The target is a DUF1795 domain-containing protein from Planctomycetaceae.

Target sequence: MSKTYASAGIQFIYPEDWELTEERGRDELTVSVNDGGTAQWSITLLREQPDPRHVLDQAVQAFREEYDELDIDESTLDLADQPALAVDLDFACFELLNSAFLRAFSVPGRTVLVLYQMTDHELEFLEPIFEAINSSLKIESAGD

Starting antibody Fv: VH: EVQLEQSGAELMKPGASVKISCKATGYDITLGVMEWIKQRPGHSLEWIGEIELVISQIYYNEKVKGKVTFTADASSNTAYMQLSSLTSEDSAVYYCARGGIGFEYWGQGTTLTVSS VL: DIELTQSPATLSVTPGDSVSLSCRASQSIGKRLHWYQQKSHESPRLLIKYASTRMSGIPSRFSGSGSGTDFTLSINSVETEDFGVYFCQQALDLLATFGGGTKLDIK

Predicted structure:
Amino acid sequence: MSKTYASAGIQFIYPEDWELTEERGRDELTVSVNDGGTAQWSITLLREQPDPRHVLDQAVQAFREEYDELDIDESTLDLADQPALAVDLDFACFELLNSAFLRAFSVPGRTVLVLYQMTDHELEFLEPIFEAINSSLKIESAGD
Amino acid sequence: EVQLEQSGAELMKPGASVKISCKATGYDITLGVMEWIKQRPGHSLEWIGEIELVISQIYYNEKVKGKVTFTADASSNTAYMQLSSLTSEDSAVYYCARGGIGFEYWGQGTTLTVSS
Amino acid sequence: DIELTQSPATLSVTPGDSVSLSCRASQSIGKRLHWYQQKSHESPRLLIKYASTRMSGIPSRFSGSGSGTDFTLSINSVETEDFGVYFCQQALDLLATFGGGTKLDIK
């Protein structure tokens, strides 16, 4: 079963038993869903419209400051029907391997950052869930 | 250069409604945020709310919910604020301003006087 | 709501004096504070964004500092055109709030 989030010009579907949180500020909005454990998916909307590359670089730098060893894989892919810059991170936390996935792109009026993460042993169960959330993501623009 | 031109001063009776306009030039209102601010004599600036046309969202200060309605006309590049059920507490100067990092561009202000 | 307390309420000075205007937030807002000037019968004018970043065209005699809860606007060698009211605004919450203002008067 799933729930729909639809506010602030974004819409996505997430598992019914996951917790949703919103952090609304003047310059940014972050909406996060989590399973009550280590799995988390979030979207951040930045009203100042920074360059998506800069957003990714700052996010990666935050991971570098938290974790000693960080494997970084850069690419591009489609998200919300448009090209996105992508960074995949692998790191160790308390002797567990973790993966984080960052996607950044511009839309009219905002820069978008999608971040989701899980432990390595959860990957098989959670990857289809995160892919479903990503596939459901819709973002409105001024012309809508 | 961005400019915001507001409609002229209004003298209104209690219980009436008024619509204040804010016409933008040098700036496409469909791509940004229009802010509305109230300033009563002897009081500070008070944020009324904003309309963000890019994502079709309107946010009101909770204190004015039900009193204020924001609209916009993309073809004339003009934003509007309607105040209803006017009282003497609504007497103030009302500004529109372009949103973003702080309020960089302001309209000239519209003086509203509500007199019984 | 985040409250902003400005002090002093009025500051009387002679052109050439240097002054500091205080703004205190009821909770930490980081550097998300903006400063405005409002001259008599005019709209507010944005001077400083994010506590310390001067807007284009603002004279270098204006400077801002602070973070967290305590912020200062400084004017070195006040000029006659600087008289008016100065407001601070917090930009952390969507609900923008303003301080009560400091009136800068000629002595």

All structures and binding outcomes here are computed predictions, not measurements.

## Variant 1: CDR-L3

With each chain numbered sequentially, what does VL L94Q/A96W do to the starting design?

Prediction: The modelled interface deteriorates sharply. In the parent sequence, VL Leu94 makes a backbone hydrogen bond to target Arg26, and VL Ala96 just grazes that arginine. The variant has no reliable pose. Tryptophan may crowd Arg26, though the two mutations cannot be separated. The parent sequence stays.

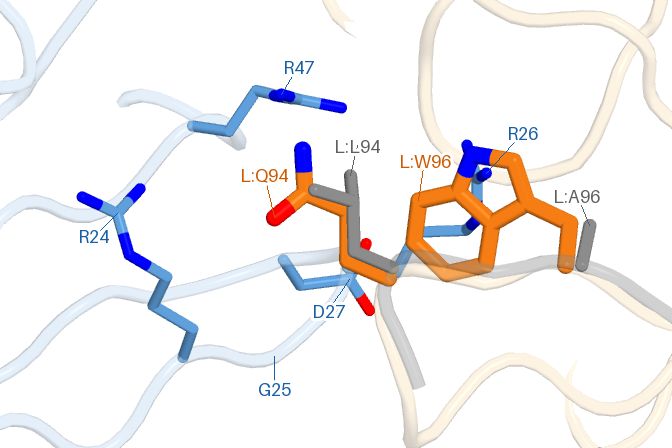
VL L94Q/A96W laid onto the parent's pose near target Arg26 and Asp27, with old side chains gray, new ones orange and target residues blue. Dashes in these pictures mark polar contacts in a single prediction; a bond that most other predictions lack is treated as absent in the text.

## Variant 2: CDR-H1 and CDR-L3

How does VH T30W paired with VL L94D fare?

Prediction: A large predicted loss, so neither is kept. VH Thr30 only brushes target Ala142, while VL Leu94 lies against the Arg26 loop. Aspartate might seem a natural partner for arginine, but the existing bond uses the backbone, and an acid need not strengthen it. With no dependable pose, the cause remains open.

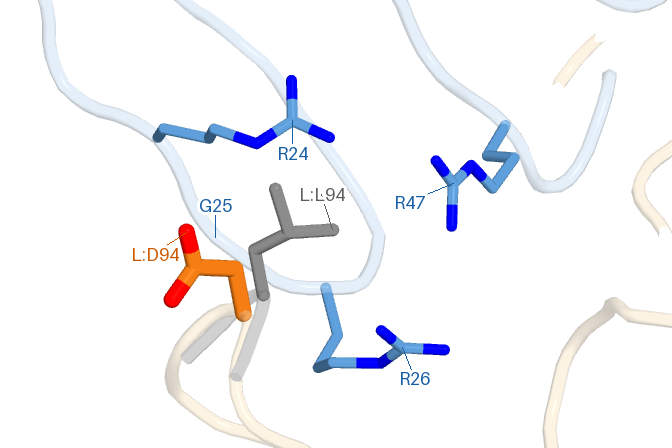
VL L94D beside target Arg24, Gly25 and Arg26.

## Variant 3: CDR-H2 and CDR-L2

What follows from VH E52P with VL Y50T?

Prediction: The predicted effect is strongly negative, and the pair is dropped. In the parent, VH Glu52 forms a salt bridge with target Arg47, and VL Tyr50 hydrogen-bonds to target Asp27 and Glu48. Proline has no charge and constrains the backbone, while threonine lacks tyrosine's reach. Either could explain why the complex is no longer modelled with confidence.

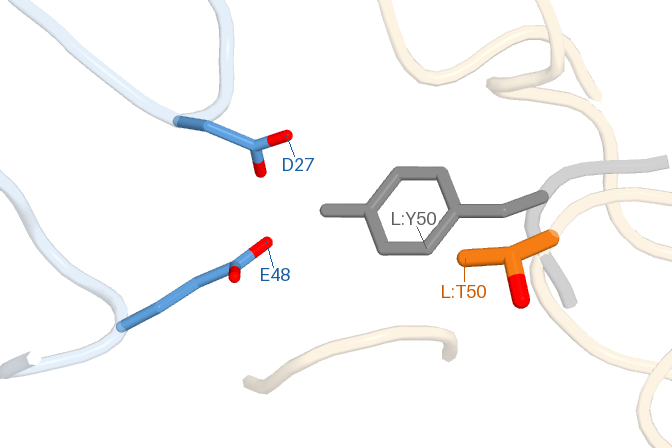
VL Y50T near target Asp27 and Glu48.

## Variant 4: CDR-L3

What happens with VL A91L/L92E?

Prediction: The pair is predicted to be deleterious and is set aside. VL Ala91 lightly touches target Arg26 and Asp27, and VL Leu92 bonds to Arg26 backbone to backbone. The variant's placement is uncertain, but extra bulk at 91 or an acid near target Asp27 might disturb this close approach.

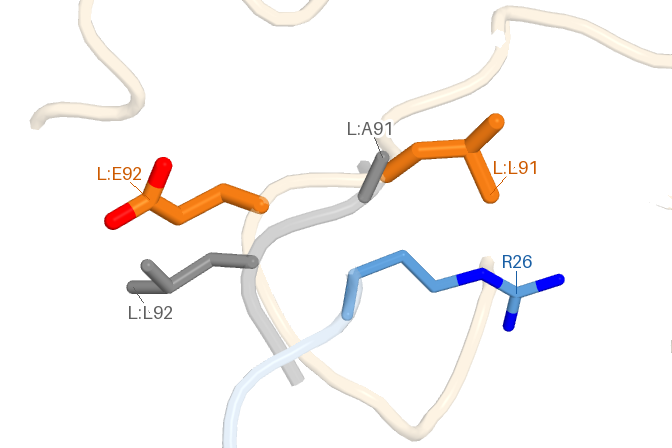
VL A91L/L92E beside target Arg26.

## Variant 5: Both chains

How does VH V33D/I55K combined with VL Q89M/A96Y compare?

Prediction: The change is predicted to be about neutral, and the parent sequence remains. The pose, however, is different. VH Val33 and Ile55 formerly rested on target Arg47 and on Ala8 and Gly9, respectively. Now VH Asp33 forms a salt bridge with target Arg64, and VH Lys55 with Asp68. VL positions 89 and 96 both leave Arg26, with Met89 finding no lasting partner and Tyr96 grazing target Glu69. The new charges appear to suit another patch, without a net advantage.

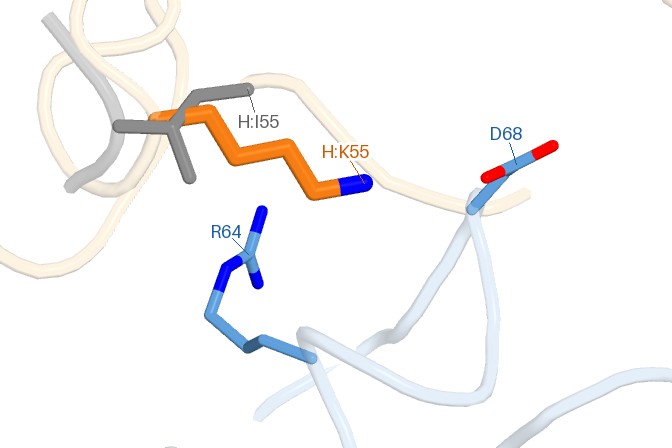
VH I55K near target Arg64 and Asp68, with the old binder laid onto the new pose.

## Variant 6: CDR-L3

What is the effect of VL A91Y/A96Y?

Prediction: The modelled interface deteriorates greatly, and both alanines stay. Each sits at the edge of target Arg26, and with tyrosines in their place no convincing pose emerges. The rings may fill space the arginine needs. Tyr96 was tolerated in variant 5, but in a different pose.

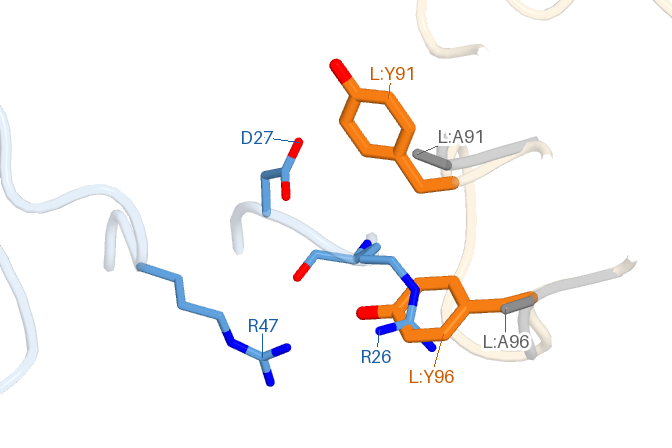
VL A91Y/A96Y laid onto the parent's pose near target Arg26, Asp27 and Arg47.

## Variant 7: CDR-H2 and CDR-L2

What about VH E52Q with VL Y50F?

Prediction: Another large predicted loss, leaving the parent sequence in place. Both mutations roughly preserve shape, but glutamine lacks the charge that pairs with target Arg47, and phenylalanine lacks the hydroxyl that bonds to target Asp27 and Glu48. The lack of a trustworthy pose suggests that at least one of these groups matters here.

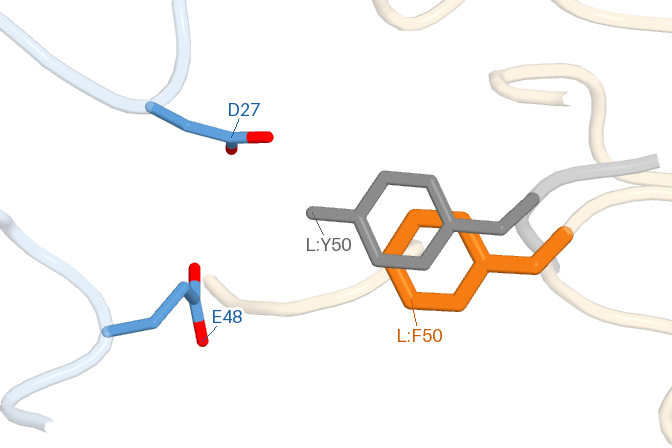
VL Y50F near target Asp27 and Glu48.

## Variant 8: CDR-H2 and CDR-H3

What does VH E52D/I101M do?

Prediction: The modelled interface improves, and this becomes the parent sequence. VH Asp52 keeps the salt bridge to target Arg47 and adds one to Arg110. VH Met101 lies against target Glu48, as isoleucine did. VH Val54 trades target Pro108 for Arg110, VH Gln57 gains a hydrogen bond to target Ser7, and VH Phe103 loses its packing on Arg26. The shorter acid plausibly sits better between the arginines, although methionine may share the credit.

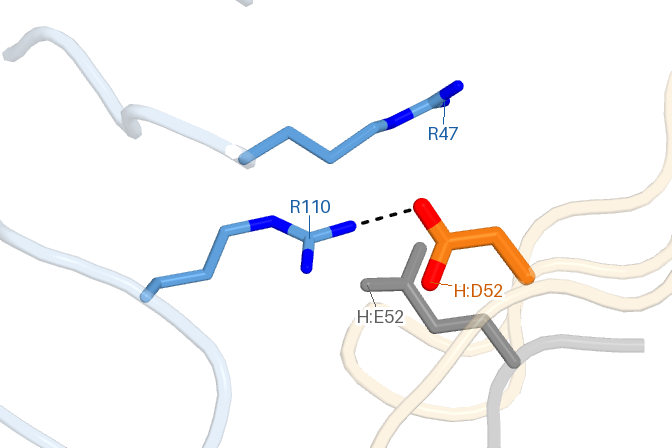
VH E52D with target Arg47 and Arg110.

## Variant 9: Both chains

What comes of VH L31G/Q57L/G102S together with VL Y50N?

Prediction: A predicted gain, and all four mutations carry forward. VH Gly31 gives up leucine's faint contacts with target Pro108, Gly109 and Ala142. VH Leu57 still rests on target Ala8 but cannot bond to Ser7, and VH 102 has no steady partner before or after. VL Asn50 loses tyrosine's bonds to target Asp27 and Glu48, and VL Arg32 loses its salt bridge to Asp27.

In return, VH Gly100 makes a backbone hydrogen bond to target Arg26, and VH Phe103 packs against it again. A better seat for Arg26 may outweigh the losses. VL Tyr50 is dispensable in this setting, which hints that losing the VH 52 acid mattered in variants 3 and 7.

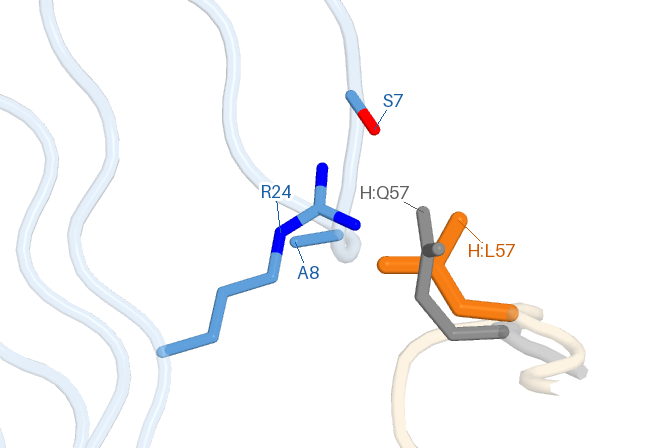
VH Q57L near target Ser7, Ala8 and Arg24.

## Variant 10: CDR-L2 and CDR-L3

How does VL N50V/L94Y perform?

Prediction: The predicted effect is negative, so the parent is retained. VL Val50, like asparagine, has no stable target contact. VL Tyr94 keeps the backbone bond to target Arg26 and adds packing on Arg24 and Gly25. VH Met101 gains a backbone bond to target Glu48, but VH Gly100 loses its bond to Arg26. The ring may shift the target loop at the expense of that hold.

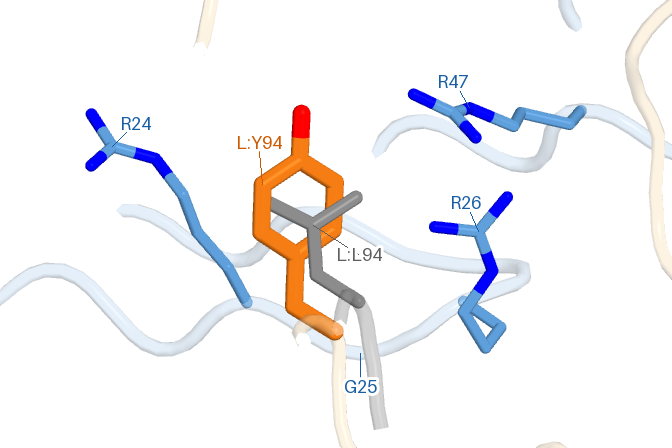
VL L94Y beside target Arg24, Gly25 and Arg26.

## Variant 11: Both chains

What results from VH T30V/I55F plus VL A91Y/L94E?

Prediction: The set is predicted to be strongly deleterious and is discarded. In the parent, VH Thr30 skims target Ala142, VH Ile55 rests on Ala8, and VL Ala91 and Leu94 both engage Arg26. The variant yields no firm pose. No single mutation can be blamed, though every enlargement of VL Ala91 so far accompanies a loss, consistent with limited room.

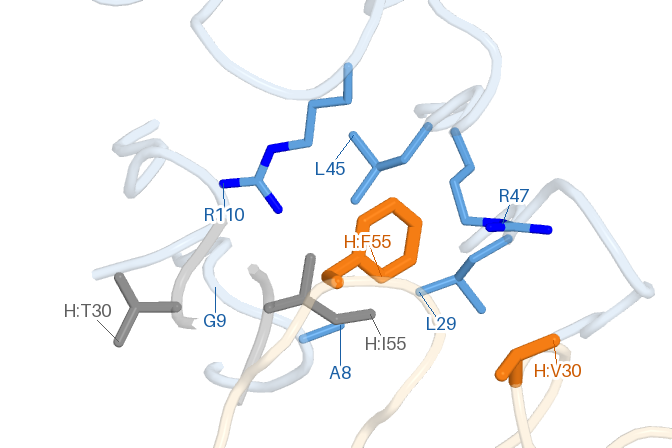
VH T30V/I55F with target residues including Ala8, Gly9, Leu45 and Arg110.

## Variant 12: CDR-H2

What is the result of VH E50Y/I55W?

Prediction: A steep predicted loss, and neither mutation is adopted. VH Glu50 bridges target Arg26 and Arg47, which uncharged tyrosine cannot do in the same way. Tryptophan also puts a much larger group where VH Ile55 meets target Ala8. The pose becomes unreliable, plausibly through lost charge pairing, crowding or both.

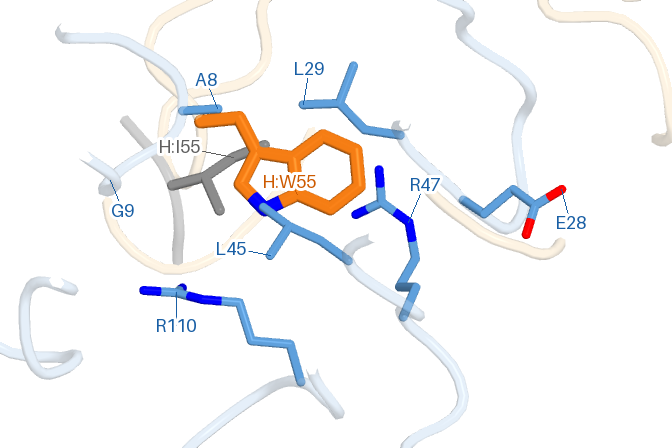
VH I55W with target residues including Ala8, Gly9, Arg47 and Arg110.

## Variant 13: Both chains

Where does VH G32Y/I55L with VL L94V/L95S lead?

Prediction: The modelled interface deteriorates severely, so the parent stands. VH Leu55 keeps target Ala8, adds packing on Leu45 and Arg110, and gains a backbone bond with Gly9. VL Val94 preserves the backbone bond to Arg26. VH 32 and VL 95 have no persistent target contact in either design. These contacts do not explain the loss, which might instead reflect altered loop shapes.

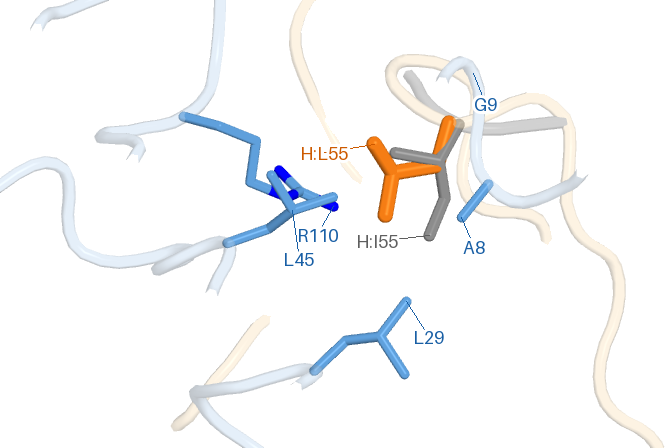
VH I55L near target Ala8, Gly9, Leu45 and Arg110.

## Variant 14: CDR-L1 and CDR-L3

What does VL R32Y/L94Y bring?

Prediction: The predicted effect is heavily negative, and the pair is rejected. In the current parent, VL Arg32 forms a salt bridge with target Glu28, and tyrosine offers no replacement. VL Tyr94 keeps the bond to Arg26 and packs on Gly25, while VL Ala96 settles against Arg26. However, VL Leu92 loses its backbone bond to Arg26, and VH Tyr59 leaves target Arg24. As in variant 10, Tyr94 coincides with a lost Arg26 bond, and the missing salt bridge may deepen the loss.

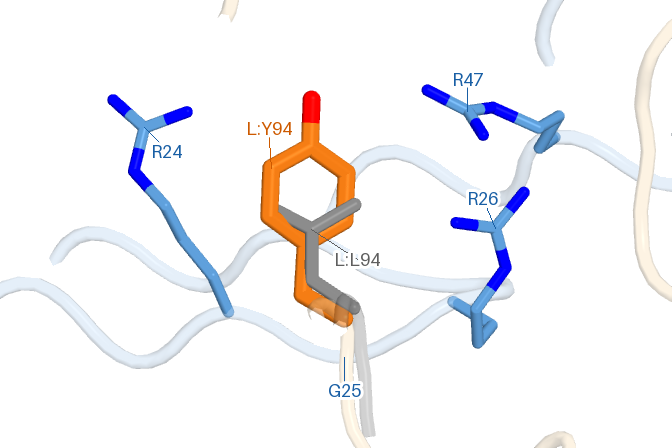
VL L94Y near target Arg24, Gly25 and Arg26.

## Variant 15: CDR-L1 and CDR-L2

What happens with VL K31T/M55E?

Prediction: The predicted effect is positive, and both mutations are kept. Neither position steadily touches the target before or after, so direct contacts give no explanation. Removing a lysine and adding a glutamate makes the binder more negative, which might suit this arginine-rich site.

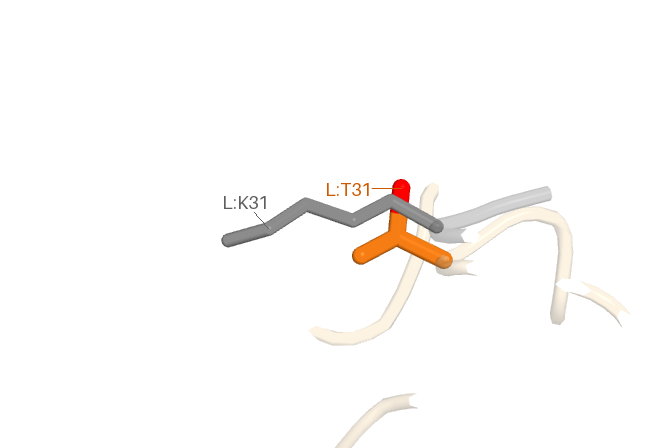
VL K31T, with no target residue close enough to be drawn.

## What the predictions favor

Variant 15 is the best design overall, carrying VH L31G/E52D/Q57L/I101M/G102S and VL K31T/Y50N/M55E. Its predicted gain over the start is large, and its interface is modelled with moderate confidence.

Final sequence: VH: EVQLEQSGAELMKPGASVKISCKATGYDITGGVMEWIKQRPGHSLEWIGEIDLVISLIYYNEKVKGKVTFTADASSNTAYMQLSSLTSEDSAVYYCARGGMSFEYWGQGTTLTVSS VL: DIELTQSPATLSVTPGDSVSLSCRASQSIGTRLHWYQQKSHESPRLLIKNASTRESGIPSRFSGSGSGTDFTLSINSVETEDFGVYFCQQALDLLATFGGGTKLDIK

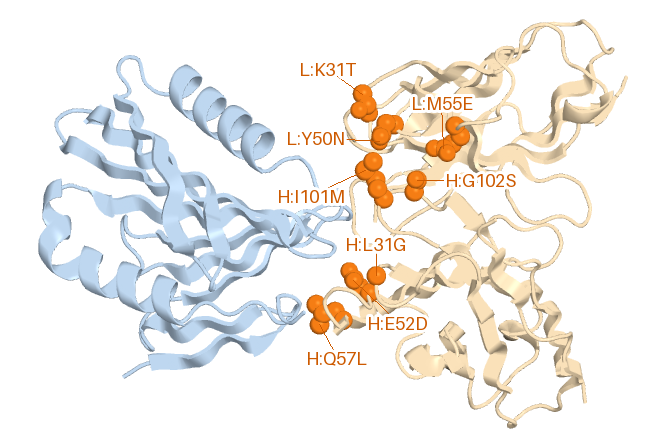
The final complex, with the target pale blue, the binder pale orange and side chains that differ from the start as orange spheres.

The predictions favor acids facing the target's arginines: VH Glu35 for Arg26, Glu50 for Arg26 and Arg47, and Asp52 for Arg47 and Arg110. Target Arg26 is the hub, also held by backbone hydrogen bonds from VH Gly100 and VL Leu92, Asp93 and Leu94, and by packing from VH Phe103.

Around this core, moderately sized nonpolar side chains are favored. VH Val54, Ile55 and Leu57 cover target Ala8, Gly109 and Arg110, and VH Met101 lies on Asp27 and Glu48. The ring of VH Tyr59 rests on target Arg24.

The predictions argue against removing the acids at VH 50 and 52, enlarging VL Ala91 or Ala96 in this pose, placing aromatics at VH 55, or replacing VL Leu94 or Arg32. Because every variant combines mutations, these warnings are inferences. Added contacts alone do not ensure a predicted gain, particularly when a backbone bond to Arg26 is given up.